Designing a minibinder for a UspA domain-containing protein

A lone tyrosine sits on a helix at the site of interest in our target, a UspA domain-containing protein from Dialister. Its partner here is a minibinder of 81 residues. Every complex described is a computer model, and every outcome is a prediction drawn from such models, with nothing measured.

Target sequence: MIAREIHKILIPVDDSKMSDRAFDYGMDMAKLFDAEVHVIYVANGEGMSTPDFTVHFNEKNDDTSPLKEKGAAVLARLMKRVPEGVKVHQEILLGSPEVMIALTAEDDGADLIIMGSSGRNSFSSMFLGSVSYYTVHHVKCPVLLIK

Starting binder sequence: MSKIKVNVVDISGPDAPPVSEENRALAERVARFLSRFLGLDDAEFYFRVEDGRLVSVAFADGKIRLLFNGNPELFELLAEQ

The two are predicted to dock like this:
């Protein structure tokens, strides 16, 4: 039996403790399997809860600059914790987190997604957040949820 | 030291055959890896079998919730660690 290899790990992050732990476990998993990592932050403000197709349509609009600034700060903080030898590609995406995570996983050919089980907007750690719930039900690759 | 419980159920239906010894052994190895990797002391794992293959694992504890989308090849890879 030839075991399937893990070559590409997708790690969606936000500004939460759960996503920070998911990132750290993702670094450990990448070292274990010598996998490359794609870390994404999906910017989606309260005033931008429209479908993601409008995000691409409005790319010229600088109204999203504060959201990109928050994503950049989160990624910069996490990138300082990347172990030596782990190849990480970071990206800020604009749109619905649920949709952008699923599309990115397909485009990457991700072998594993590691993400927090709930985000900042969750009222209870007992339940999956809307983003993790959507991801588990819509992607084909394995998803490791970190609480 | 660690107390790991492994439950394996076949979700194909009420007439599903008994879970094979191979799948039980695979589930136990995956559970040992996950417990070590995630630092779990006491964990109860629930593996699901469909059509003769492990398709998911879940567990409940205060730190980690694990959910896979039914990739049997990943379970085999983890079991080798």
């Amino acid at each position: 039996m030839i075991a399937r290899e893990i070559h590409k790990i997708l790690i969606p992050v936000d500004d939460s403790k759960m996503s920070d732990r998911a990132f750290d476990y993702g670094m450990d998993m990448a070292k274990l399997f010598d996998a490359e990592v794609h870390v994404i932050y999906v910017a989606n403000g309260e005033g931008m809860s429209t479908p993601d197709f409008t995000v691409h349509f409005n790319e010229k609009n600088d109204d999203t600059s504060p959201l990109k600034e928050k994503g950049a700060a989160v990624l910069a903080r996490l990138m300082k914790r990347v172990p030596e030898g782990v190849k990480v590609h970071q990206e800020i995406l604009l749109g619905s987190p649920e949709v952008m995570i699923a599309l990115t996983a397909e485009d990457d050919g991700a072998d594993l997604i590691i993400m927090g089980s709930s985000g900042r907007n969750s009222f209870s750690s007992m339940f999956l957040g809307s983003v993790s719930y959507y991801t588990v039900h819509h992607v084909k690759c394995p998803v490791l949820l970190i609480k | 030291m660690s107390k790991i419980k492994v439950n394996v159920v076949d979700i194909s239906g009420p007439d599903a055959p008994p879970v094979s010894e191979e799948n039980r052994a695979l589930a136990e190895r995956v559970a040992r890896f996950l417990s070590r990797f995630l630092g779990l002391d006491d964990a109860e794992f629930y593996f699901r079998v469909e059509d003769g293959r492990l398709v998911s694992v879940a567990f409940a504890d205060g730190k980690i919730r694990l959910l896979f989308n039914g990739n049997p090849e990943l379970f085999e890879l983890l079991a080798e660690q």

1. What does F33→I, in the binder's first helix, do to the starting design? It is predicted to bind worse. A flat ring gives way to a branched aliphatic side chain, but neither design can be placed reliably on the target, so contacts cannot explain the loss. The start remains the best design so far.

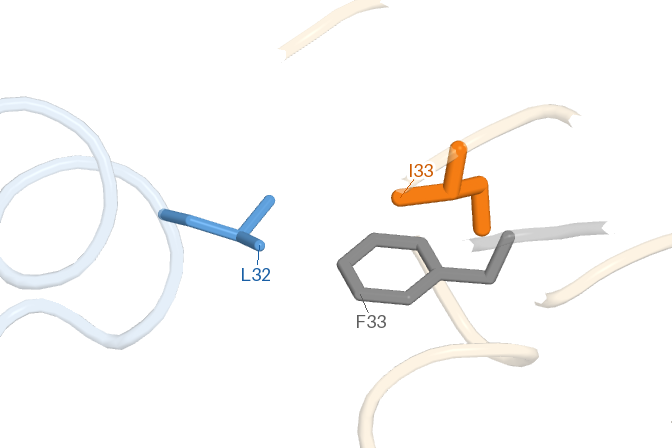
Binder F33→I beside target L32, with the old side chain in gray, the new one in orange and the target's residue in blue. Throughout, dashed lines are the polar contacts of just the one model drawn; only those that persist from model to model count as bonds in the text.

2. How does L38→Y fare, further along that helix? Predicted affinity falls, and leucine stays. Tyrosine adds both a ring and a polar hydroxyl, and with the binder's position still uncertain we cannot tell which matters.

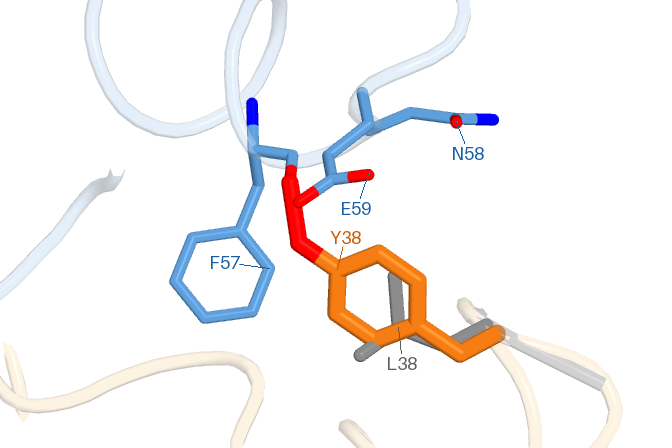
Binder L38→Y near target F57, N58 and E59, with the old binder laid onto the new pose.

3. What about D61→G, in a binder loop? The replacement is predicted to be harmless but no real help, and it is not kept. Glycine removes a negative charge and loosens the backbone, yet the model still finds no dependable placement.

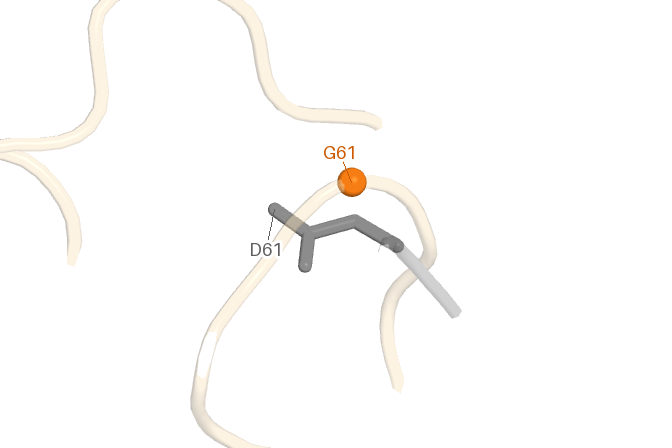
Binder D61→G, with no target residue close enough to draw.

4. What happens with R65→A, in the binder's fourth strand? This is a predicted gain, and it becomes the best design so far. The binder now takes a definite position, with A65 just brushing target L145. So faint a contact suggests that the benefit lies in removing arginine, whose long, charged side chain may fit poorly against the target's hydrophobic strand.

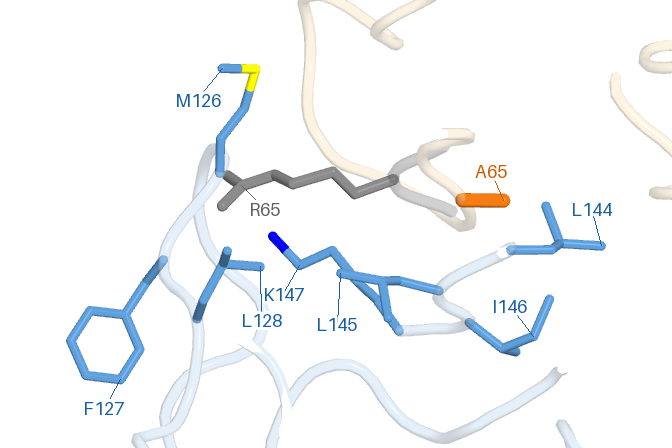
Binder R65→A among target M126, L128, L145 and K147.

5. With A65 in place, what does F37→Y do in the first helix? It is predicted to bind far worse and is dropped. Binder F37 lies against Y25, D28 and M29 on a target helix, whereas the tyrosine variant has no trustworthy pose. The only addition is a hydroxyl, which may lack either room or a hydrogen-bond partner.

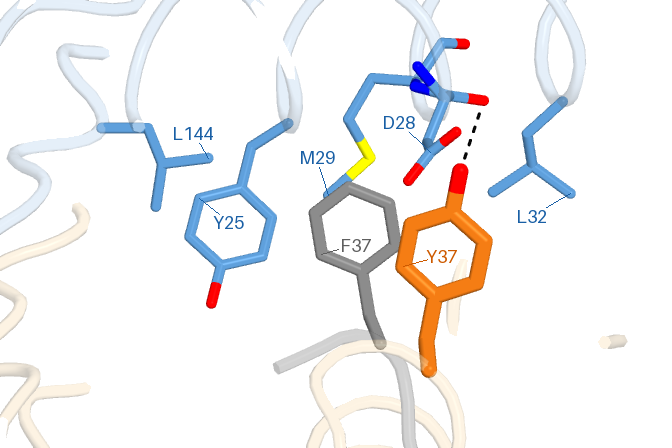
Binder F37→Y beside target Y25, D28, M29 and L32.

6. And F33→Q, one helical turn away? Predicted affinity falls sharply, so phenylalanine stays. Binder F33 now rests on target L32, and with glutamine the placement becomes uncertain. A polar amide is presumably a poor partner for that greasy leucine.

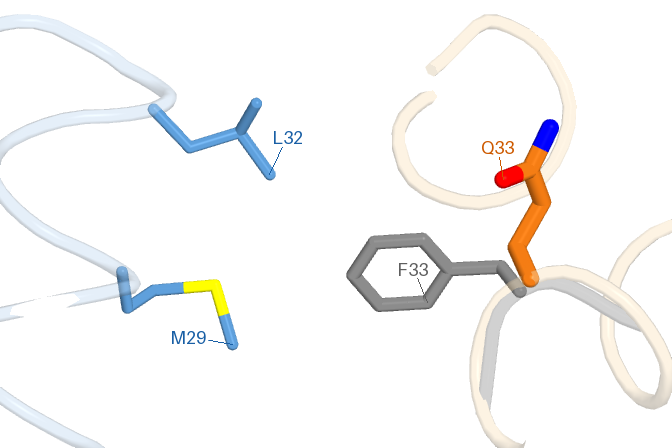
Binder F33→Q near target M29 and L32, with the variant laid onto the earlier design's pose.

7. What follows from F37→L, which keeps that helix position hydrophobic? A large predicted loss follows, and the replacement is discarded. Without the ring against target Y25, D28 and M29, the binder has no settled position. Hydrophobicity alone seems insufficient, perhaps because leucine covers less of this surface.

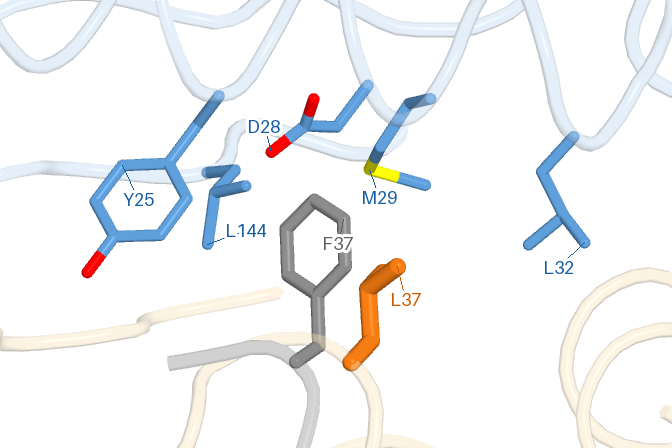
Binder F37→L with target Y25, D28, M29 and L32.

8. How about F33→Y, which keeps a ring on the first helix? It is expected to hurt badly and is not carried forward. Phenylalanine's contact with target L32 gives way to an unreliable pose. As with glutamine, the likely trouble is a polar group brought up to a nonpolar patch.

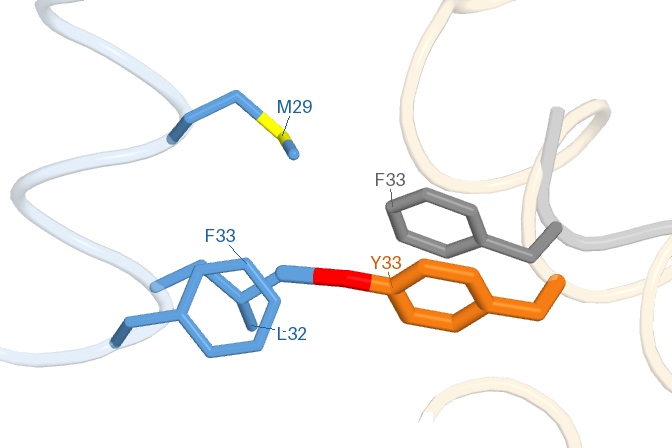
Binder F33→Y near the target's M29, L32 and F33.

9. Turning to the binder's second helix, what does L74→V do? The variant is predicted to bind worse, so leucine remains. Binder L74 nestles against target I6 and P142, while the valine design cannot be placed with confidence. Valine is shorter and less suited to helices, and either property could be responsible.

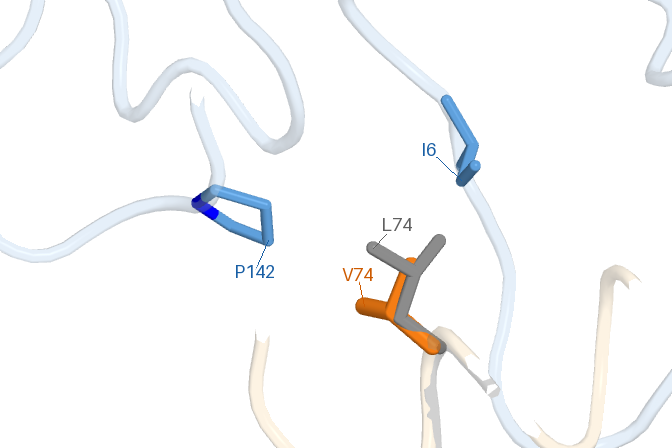
Binder L74→V beside target I6 and P142.

10. Back in the fourth strand, what comes of L67→F? Predicted affinity rises, making this the best design so far. Leucine touched target L144, whereas phenylalanine reaches V136 and L145. A hydrogen bond from the backbone of binder G62 to target K147 is lost, but the larger ring's hydrophobic packing appears to outweigh it.

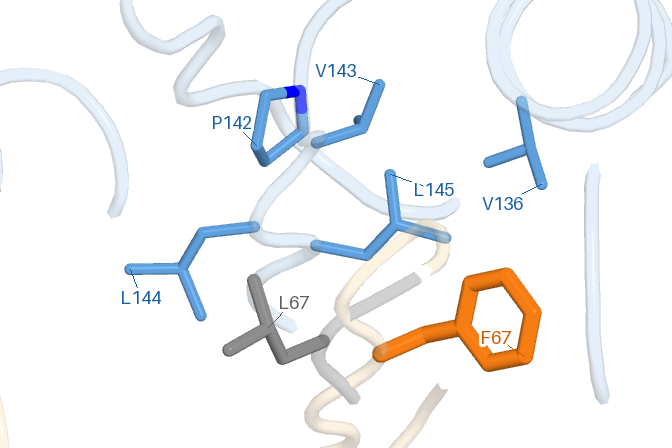
Binder L67→F among target V136, L144 and L145.

11. What about F68→L, in the loop just after that strand? The predicted gain is large, and the replacement joins A65 and F67. Phenylalanine lay against target L112 and L144, while leucine only grazes C141 and P142. Around it, however, binder K63 and F67 gain backbone-to-backbone hydrogen bonds with target K147 and V143, respectively, and binder N69 bonds to the backbone of target C141. The bulky ring may have been keeping the strands from pairing closely, a reminder to look beyond a side chain's own contacts.

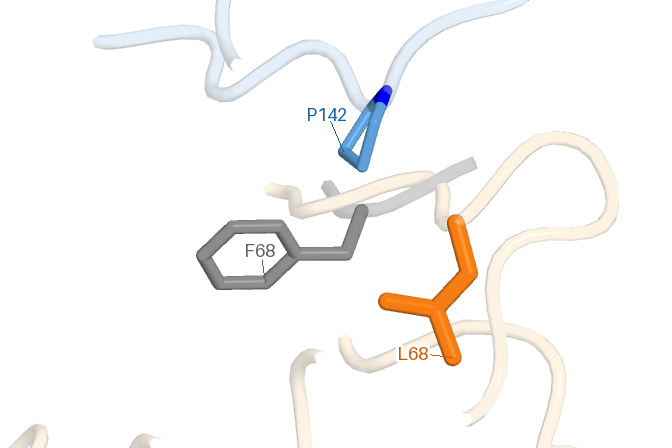
Binder F68→L near target P142, with the old binder laid onto the new pose.

12. What does a charge reversal, K63→D, do in the fourth strand? It is predicted to be harmful, and lysine stays. The backbone hydrogen bond from binder K63 to target K147 disappears, and aspartate merely skims target R21, N121 and K147. The binder slides, so that its A65 pairs with target K147 instead of L145, and its F67 with L145 instead of V143. This shifted register, or alignment of the strands, seems less favorable, though the contacts do not show why aspartate brings it about.

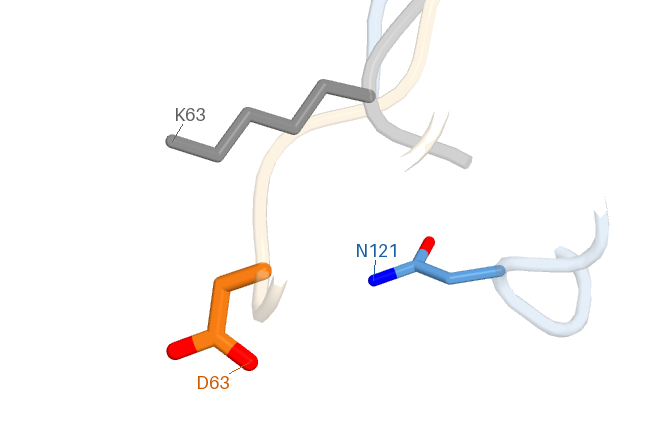
Binder K63→D near target N121, with the old binder superimposed on the new pose.

13. How does F33→V fare in the first helix? It is predicted to bind far worse and is set aside. Phenylalanine reached target L32, but valine makes no lasting contact, and binder F37 trades target Y25 for L32. Valine is probably too short, leaving a gap that draws its neighbor out of place.

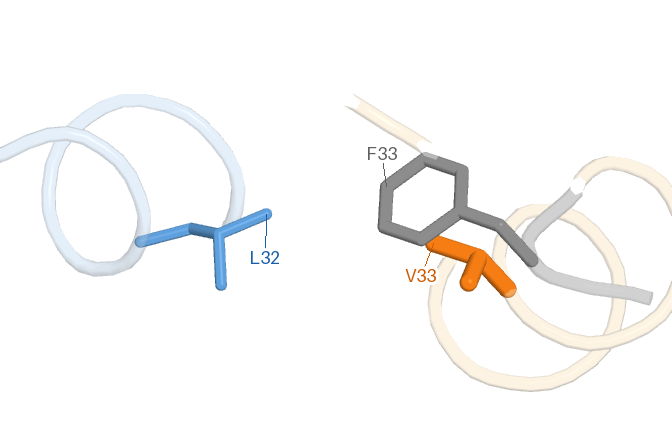
Binder F33→V beside target L32.

14. And F37→P, in the same helix? Predicted affinity falls steeply, so F37 is retained. Proline keeps contact with target Y25 but loses D28 and M29. Nearby contacts rearrange, with target Y25 hydrogen bonding to the backbone of binder L34 instead of L38. Proline offers little surface and cannot donate a backbone hydrogen bond, so it may also distort the helix.

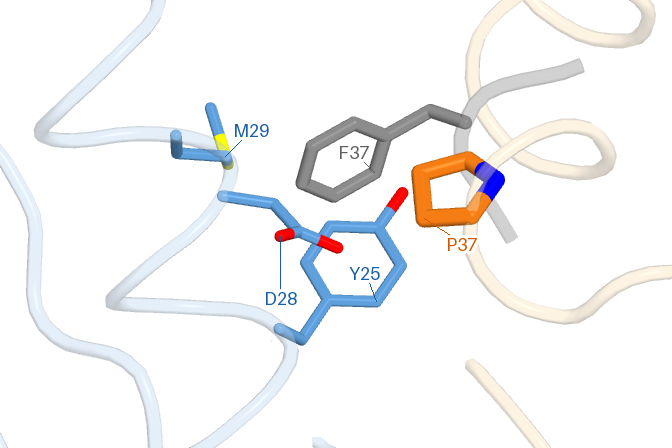
Binder F37→P beside target Y25, D28 and M29.

15. What happens with A65→W, in the fourth strand? The result is a large predicted loss, and alanine stays. Binder A65 paired with the backbone of target L145. Tryptophan touches target M126, L128, L145 and K147, but its backbone pairs with K147, and the strand slips much as it did with K63→D. The added packing apparently cannot pay for that shift, and arginine and tryptophan together suggest that room here is limited.

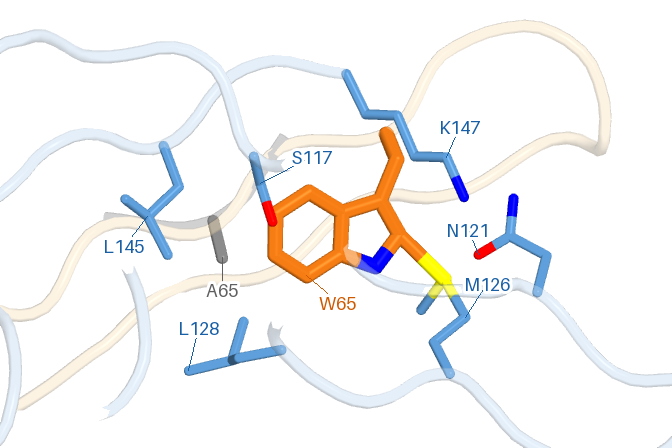
Binder A65→W among target M126, L128, L145 and K147, with the old binder laid onto the new pose.

16. What does L38→F do in the first helix? It is predicted to bind better and becomes the best design so far. Leucine touched target Y25 and hydrogen bonded to it through the backbone, while phenylalanine spans Y25, L144 and I146. Binder I64 also gains contact with target I146, although binder Q81 leaves target L32. The ring plausibly fills the space between the target's helix and strand. Tyrosine's predicted loss here may reflect its hydroxyl, but that trial used the starting design, so the comparison is loose.

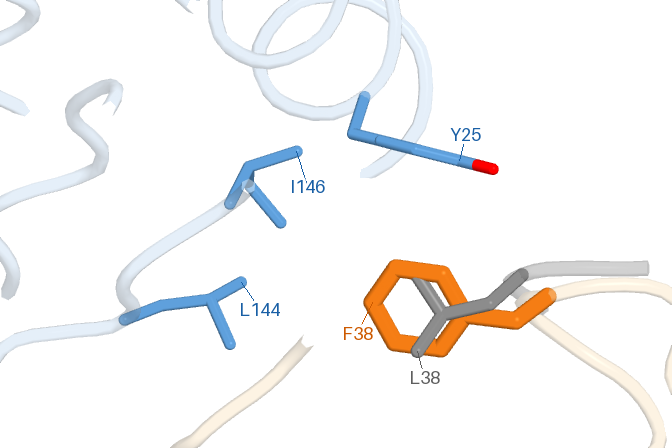
Binder L38→F with target Y25, L144 and I146.

17. What comes of F67→A, in the fourth strand? It is expected to hurt greatly and is not kept. Contact with the side chains of target V136 and L145 vanishes, and the backbone at binder position 67 pairs with L145 instead of V143. Binder K63 and A65 lose their former partners too. The ring seems to help hold the strand in register.

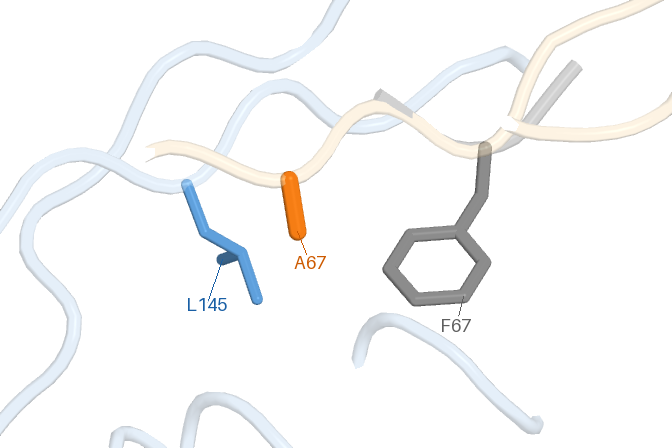
Binder F67→A near target L145, with the old binder superimposed on the new pose.

The best design overall carries R65→A, L67→F, F68→L and L38→F. It is predicted to bind far better than the start, with a confidently modeled interface.

Final binder sequence: MSKIKVNVVDISGPDAPPVSEENRALAERVARFLSRFFGLDDAEFYFRVEDGRLVSVAFADGKIALFLNGNPELFELLAEQ

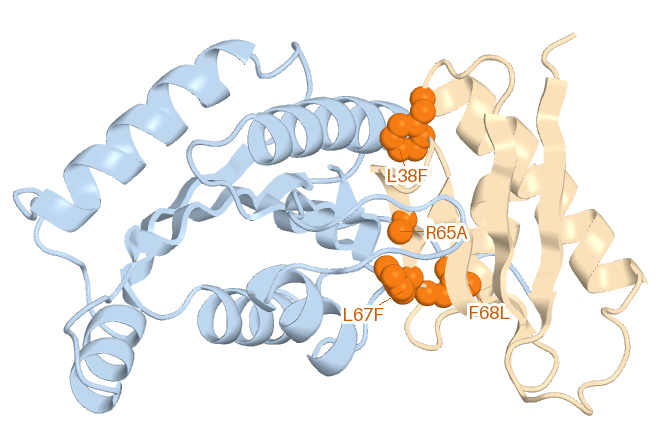
The whole final complex, with the target in pale blue, the binder in pale orange and the side chains that differ from the start as orange spheres.

So what does this target want? The predictions favor a binder strand whose backbone at K63, A65 and F67 pairs with target K147, L145 and V143. Along it they prefer lysine to aspartate at 63, a small side chain at 65 and a phenyl ring at 67, followed by leucine rather than phenylalanine at 68, beside the hydrogen bonds of binder N69.

On the binder's first helix they favor phenylalanine at 33, 37 and 38, covering target Y25, M29 and L32 and reaching across to L144 and I146. On the second they prefer leucine to valine at 74, against target I6 and P142. They argue against polar or smaller side chains at binder positions 33 and 37, bulk at 65, and replacements that slide the strand out of register.